# Designing a nanobody against a Delftia HAD domain-containing protein

The target is a HAD domain-containing protein from Delftia.

Target sequence: MQAVATPPRGLLLLDIDDVLCLSNPFSVYHARGALSRPNDETKDEPKDIWKKLFHAEAVAALQELMAECRPLVVLTSSWLEIMDRQHFVEVFRRTGLGAVAEALHPYWDAPAGLGVSRQVAIARWLEAHHRGEPLLILDDLRSGESLVESEWDAAGHQILCAVDQGFHHGLLPPAIRALRTPYVRPAYW

Starting nanobody, numbered sequentially: QVQLQESGGGSVQAGGSLTLSCAASGYTDGIIAMGWFRQAPGKENEGVAAIYIFRRYTTYADSVKGRFTISRDNAKDTVYLRMNSLKPEDTAIYYCASKTRFRSSGYVFDYWGQGTQVTVSS

All structures and binding effects here are model predictions, and experiments might show something different.

## p.Tyr107Phe

The binder's CDR3 residue Tyr107 touches target Ala112 and hydrogen-bonds to Arg118. What happens without its hydroxyl?

Predicted affinity holds about level, and the starting design remains the parent, the base for further mutations. Phe107 makes no lasting target contact, suggesting that the tyrosine's contacts contribute little here.

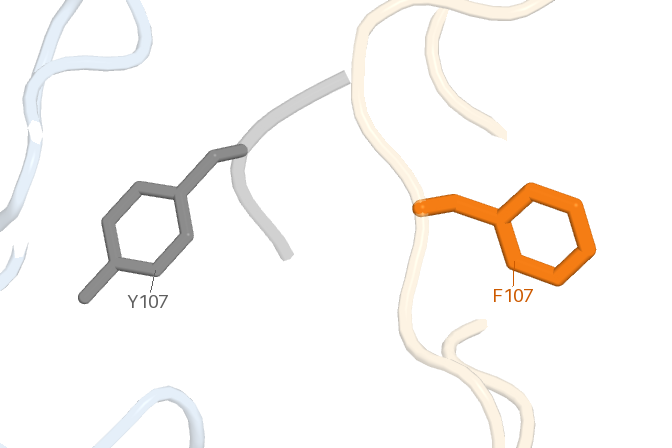
Position 107 in p.Tyr107Phe, with the parent laid onto the variant's pose and no target residue near enough to draw (close-ups show old side chains gray, new ones orange and target residues blue). Here and below, any dashes link polar atoms that lie close in one sampled model; the text counts only contacts that most of the models share.

## p.Tyr52Trp/p.Gly106Ser/p.Tyr107Pro

In CDR2, Tyr52 lies against target Glu81 and Gly113, hydrogen-bonding to the latter's backbone. In CDR3, Gly106 grazes Glu81, and Tyr107 meets Ala112 and Arg118. How do a larger ring and a stiffer loop fare?

This variant is a poorer predicted binder and is dropped. Trp52 keeps its neighbors but loses the hydrogen bond, Ser106 has no stable partner, and Pro107 touches Ala112 and Gly115. New CDR3 backbone bonds reach target Tyr29 and Ser78, while binder Thr59 leaves Leu114. Weaker CDR2 anchoring may be responsible, though no mutation is isolated.

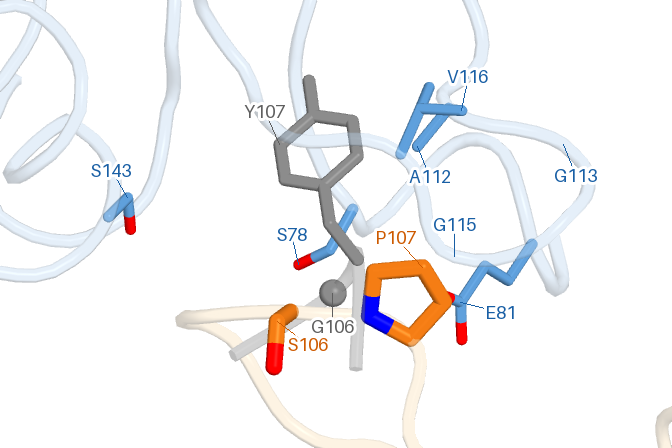
The p.Gly106Ser/p.Tyr107Pro sites with target residues including Ser78, Glu81, Ala112 and Gly115.

## p.Arg56Gly/p.Lys99Asn/p.Arg103Ser

Binder Lys99, in CDR3, forms a salt bridge with Glu81 on a target helix. Arg56 in CDR2 and Arg103 in CDR3 have no regular partners. Can the binder spare these positive charges?

Predicted affinity falls sharply, no reliable pose emerges, and the parent stays. Short, neutral asparagine cannot form the salt bridge, a plausible cause, although the other mutations may contribute.

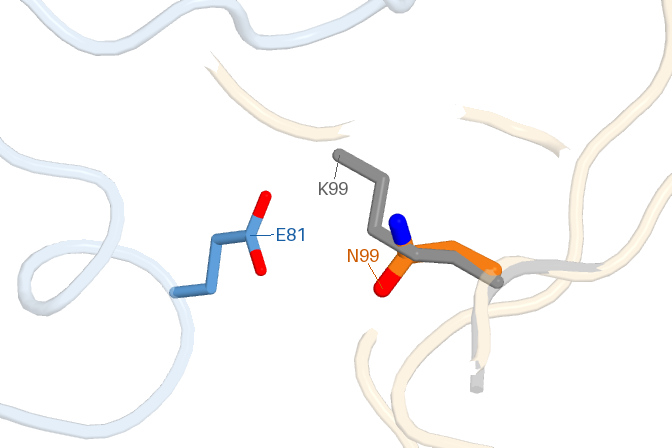
The p.Lys99Asn site and target Glu81, with the variant laid onto the parent's pose.

## p.Ile32Leu

Ile32, in the binder's CDR1, rests against target Glu81. Does it matter where this side chain branches?

The variant is predicted to bind about as well and is not adopted. Leu32 touches Ile82 instead. Binder Phe102 gains target Val28, Ser78 and Trp79, while binder Arg101 loses Tyr29, so the changes may roughly cancel.

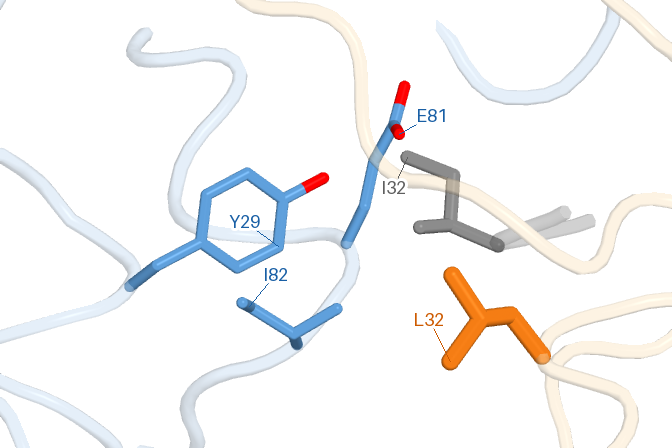
The p.Ile32Leu site with target Tyr29, Glu81 and Ile82.

## p.Phe54Tyr/p.Lys99Leu

CDR2's Phe54 leans on target Ile82, and binder Lys99 pairs with Glu81. What follows from adding a hydroxyl to one and making the other hydrophobic?

The result is a large predicted loss with no dependable pose, and the variant is discarded. Once again Glu81 is denied its positive partner at position 99, which may explain the loss, but Tyr54 cannot be cleared.

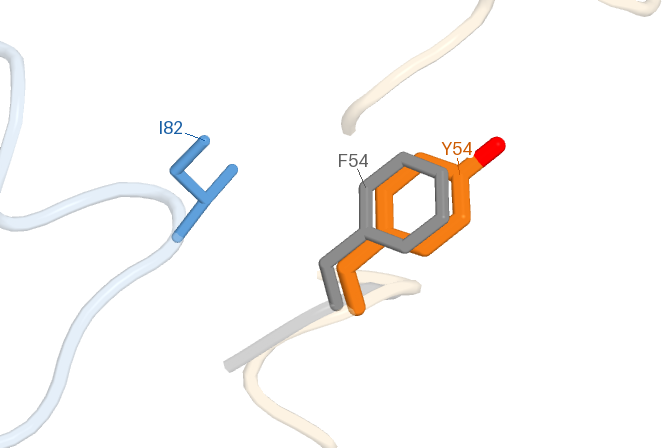
The p.Phe54Tyr site and target Ile82, with the variant laid onto the parent's pose.

## p.Arg55Lys

Arg55 in CDR2 hydrogen-bonds to the backbone of target Leu80 and Met83, touches both along with Ile82 and Trp108, and forms a salt bridge with Asp109. Can lysine stand in?

The swap is expected to reduce affinity greatly and is not kept. The model cannot place the variant with confidence. Since the charge is preserved, the likelier issue is geometry: lysine's single amino group cannot donate hydrogen bonds in the same arrangement.

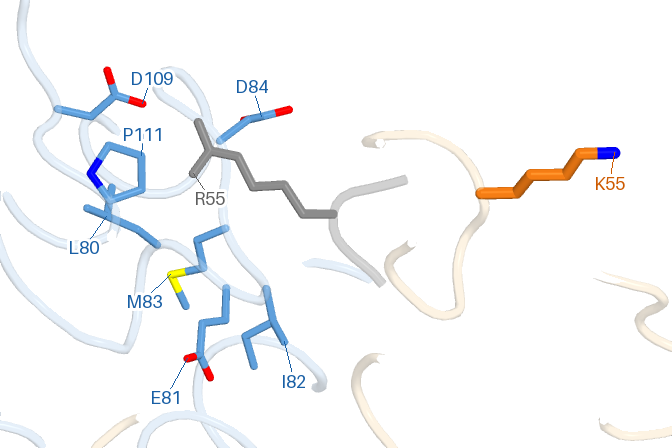
The p.Arg55Lys site near target Leu80, Met83 and Asp109, with the variant laid onto the parent's pose.

## p.Arg103Tyr

Binder Arg103 has no consistent contact with the target. Does an aromatic ring at this CDR3 position make a difference?

Predicted affinity rises, and this variant becomes the parent. Tyr103 makes no persistent contact either, though binder Tyr107 now reaches target Gly115. The contacts explain little, and an indirect effect on loop shape is one possibility.

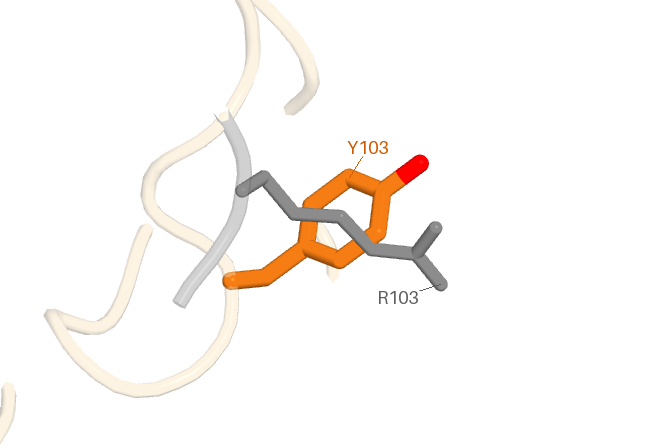
The p.Arg103Tyr site, with no target residue near enough to draw.

## p.Tyr57Ala

CDR2's Tyr57 sits against Pro111 in a target loop. What does trimming it to a methyl group do?

Predicted binding is essentially unchanged, so the parent keeps Tyr57. Ala57 is out of regular contact, and binder Arg55 loses target Trp108. Neither contact seems essential in this parent.

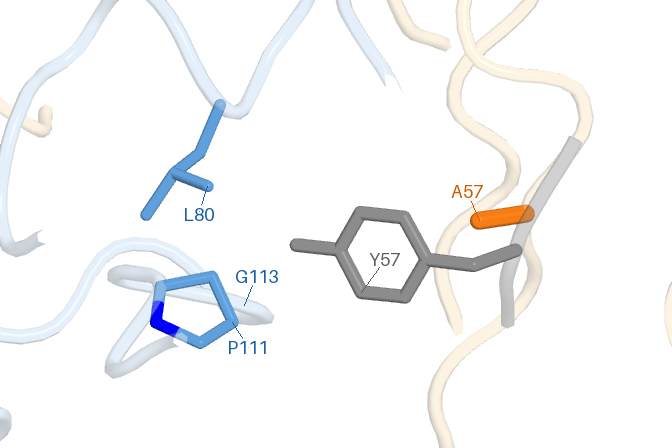
The p.Tyr57Ala site with target Leu80, Pro111 and Gly113.

## p.Lys99Arg

Binder Lys99 both touches target Glu81 and pairs with its charge. How does arginine compare?

It is expected to enhance affinity and is carried forward. Arg99 retains the salt bridge, and binder Tyr107 gains target Ser78. Arginine's broad guanidinium group may suit the carboxylate in this setting, or the benefit may come from CDR3 settling differently.

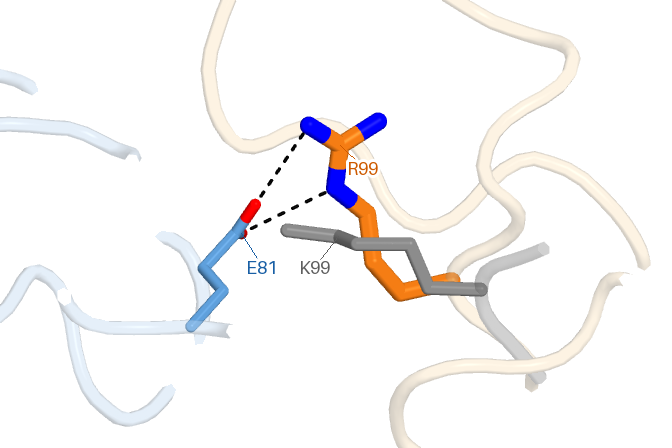
The p.Lys99Arg site with target Glu81.

## p.Arg55Lys

Binder Arg55 now bonds to the backbone of target Leu80, touches Ile82, Met83, Asp84 and Trp108, and pairs with Asp109. What does lysine do in the parent carrying Arg99 and Tyr103?

It is predicted to bind far worse, so arginine stays. Lys55 retains only the Leu80 bond and the Ile82 contact. Despite its charge it misses Asp109, again suggesting that lysine's shape fits this site poorly.

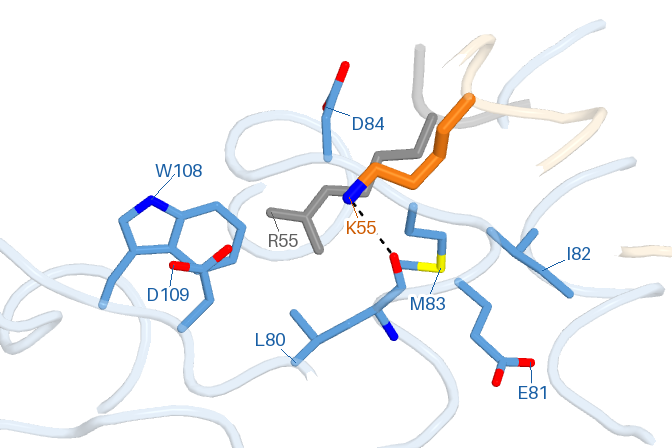
The p.Arg55Lys site with target residues including Leu80, Ile82, Met83 and Asp109.

## p.Ile32Lys/p.Tyr107Phe

Binder Ile32 touches target Glu81 and Ile82. Tyr107 now lies against Ser78, Glu81, Ala112, Gly115 and Arg118, and hydrogen-bonds to Arg118 and the Thr76 backbone. What comes of adding a charge and removing that hydroxyl?

Predicted affinity drops steeply, with no trustworthy pose, and both mutations are discarded. Lysine may be uncomfortable beside hydrophobic Ile82. Phe107 was tolerated earlier, but here it would leave a ring in a snugger site without its hydrogen bonds, so either could be responsible.

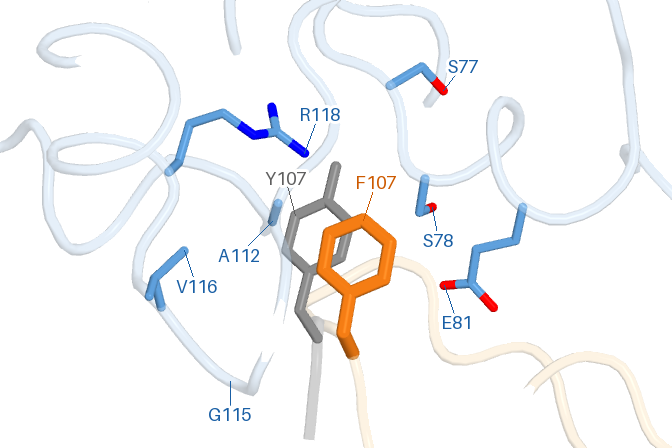
The p.Tyr107Phe site with target residues including Ser78, Glu81, Ala112 and Arg118.

## p.Phe54Met/p.Arg55Val

Binder Phe54 touches target Ile82, while Arg55 spans the Leu80 backbone, Ile82 through Asp84, Trp108 and Asp109. Does this part of CDR2 suit two aliphatic side chains?

The pair makes a much poorer predicted binder, without a credible pose, and the parent stands. Valine's side chain cannot hydrogen-bond to the target backbone, making it the likelier culprit, though Met54 is not tested alone.

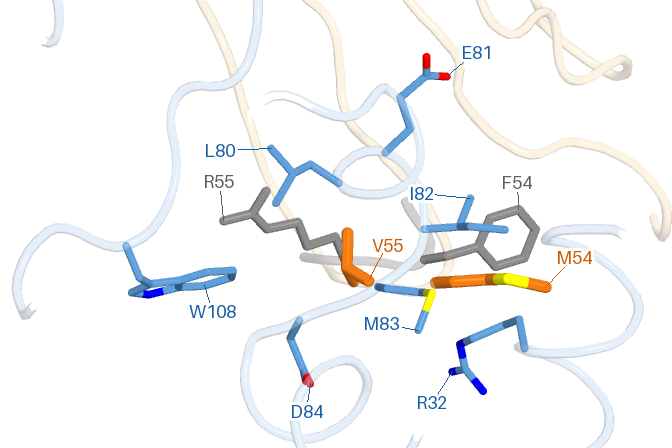
The p.Phe54Met/p.Arg55Val sites with target residues including Leu80, Ile82, Met83 and Trp108.

## p.Phe54Leu/p.Arg101Asn/p.Tyr107Gly

Binder Phe54 meets target Ile82, and CDR3's Arg101 meets Tyr29. Tyr107 lies between the Ser78 helix and the Ala112 loop, bonding to Thr76 and Arg118. What if all three shrink?

Together they bring a predicted gain and form the new parent. Leu54 keeps Ile82, Asn101 has no firm contact, and Gly107 only brushes Glu81, Ala112, Gly115 and Val116. Binder Ile32 loses Glu81 and Ile82, but Phe102 settles against target Val28, Tyr29 and Ser78. A less bulky CDR3 may let that ring seat better, although no single mutation can take the credit.

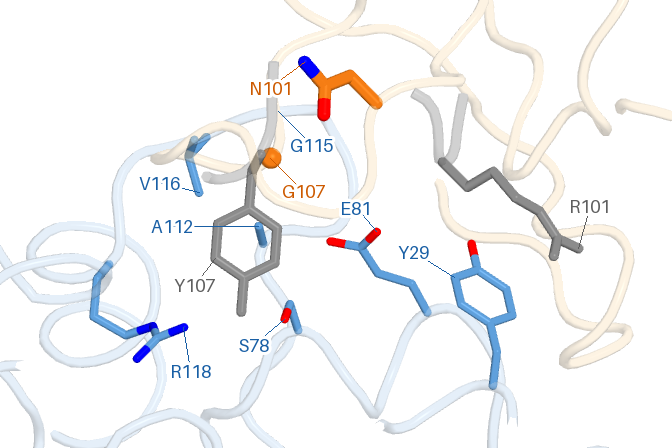
The p.Arg101Asn/p.Tyr107Gly sites with target residues including Tyr29, Ser78, Ala112 and Arg118.

## p.Arg99Lys

Binder Arg99 touches target Glu81 and forms a salt bridge with it. What does returning to lysine do in the altered CDR3?

Predicted affinity hardly moves, and Arg99 is retained. Lys99 makes the same contacts, while the backbones of binder Tyr103 and Ser104 bond to target Ser78, and that of Gly107 to Glu81. Arginine's earlier advantage apparently depends on the surrounding loop.

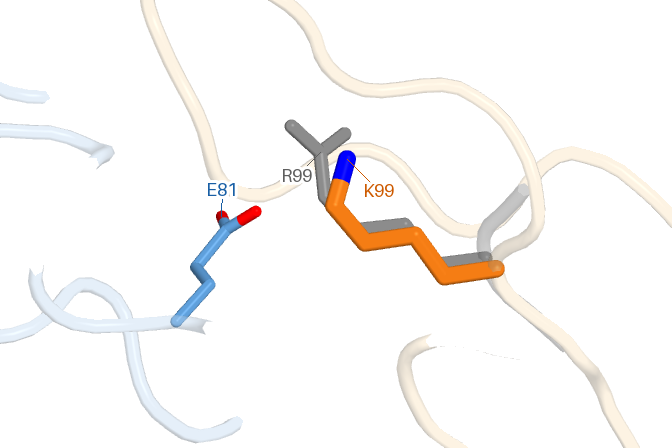
The p.Arg99Lys site with target Glu81.

## p.Leu54Met/p.Arg55Asn

Binder Leu54 touches target Ile82. Arg55 bonds to the Leu80 backbone, contacts Ile82 and Met83, and pairs with Asp109. How do a flexible chain and a short, neutral amide perform?

The variant is predicted to bind better and becomes the parent. Met54 keeps Ile82 and adds a bond from its backbone to target Arg32. Asn55 gives up the salt bridge but bonds to the backbone of both Leu80 and Met83, still touching Ile82 and Met83. Binder Tyr57 gains contact with Pro111.

Met54 also accompanied Val55, so the contrast points to well-placed hydrogen bonds at position 55, though the parents differ and neither mutation is isolated.

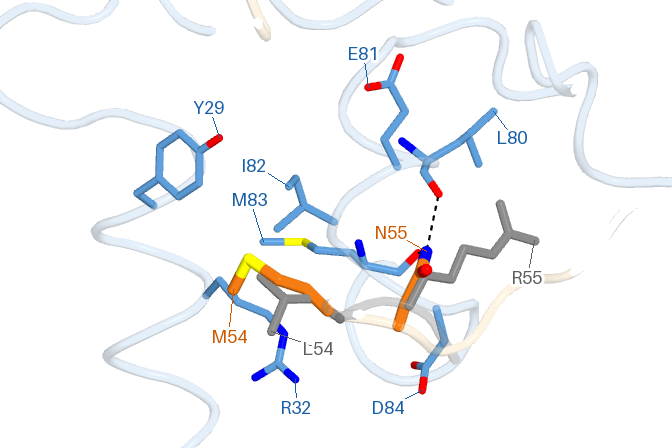
The p.Leu54Met/p.Arg55Asn sites with target residues including Arg32, Leu80, Ile82 and Met83.

## p.Tyr57Phe

Binder Tyr57 rests on target Pro111. What happens if the ring stays and the hydroxyl goes?

The predicted loss is large, no convincing pose is found, and Tyr57 stays. The contacts do not explain this: the hydroxyl has no identified bonding partner, and alanine was tolerated here in an earlier parent.

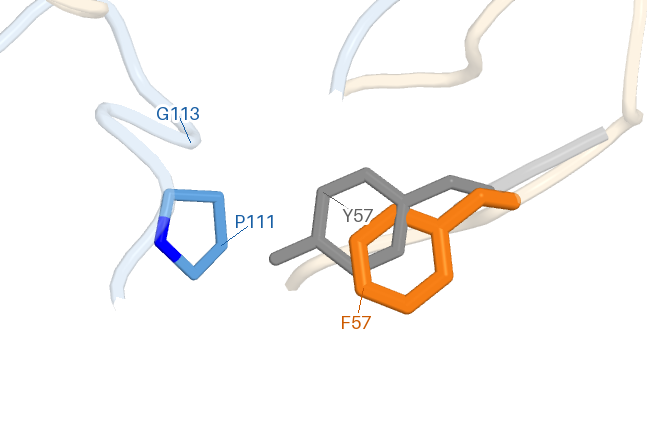
The p.Tyr57Phe site near target Pro111 and Gly113, with the variant laid onto the parent's pose.

## The final design and what the target favors

The best design carries p.Phe54Met/p.Arg55Asn/p.Lys99Arg/p.Arg101Asn/p.Arg103Tyr/p.Tyr107Gly. It is predicted to bind far better than the starting nanobody, with a confidently modelled interface.

Final sequence: QVQLQESGGGSVQAGGSLTLSCAASGYTDGIIAMGWFRQAPGKENEGVAAIYIMNRYTTYADSVKGRFTISRDNAKDTVYLRMNSLKPEDTAIYYCASRTNFYSSGGVFDYWGQGTQVTVSS

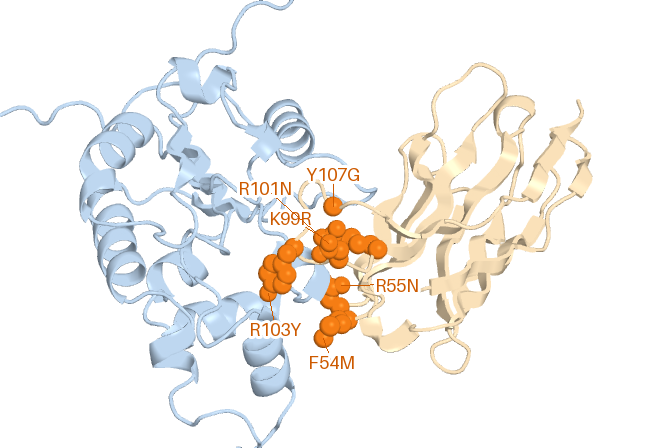
The whole final complex, with the target pale blue, the binder pale orange and side chains that differ from the start as orange spheres.

The predictions favor a binder that grips the target helix around Glu81 and Ile82. Binder position 99 should offer Glu81 a positive charge, either arginine or lysine. Position 54 suits a hydrophobic side chain against Ile82, and position 55 needs a donor shaped to reach the backbone of Leu80 and Met83. Asparagine and arginine both serve, so pairing with Asp109 appears optional.

Binder Phe102 supplies an aromatic ring against target Val28, Ser78, Trp79 and Ile82. Along the target's Pro111 to Gly115 loop, binder Tyr52 bonds to the Gly113 backbone, joined by Phe37, Tyr57, Thr59 and Phe109. Tyrosine is favored at 103 despite lacking direct contact, and 107 can be as small as glycine.

The predictions argue most clearly against lysine at 55 and phenylalanine at 57. With less certainty, because other mutations accompanied them, they also disfavor neutral residues at 99, valine at 55, lysine at 32 and tryptophan at 52.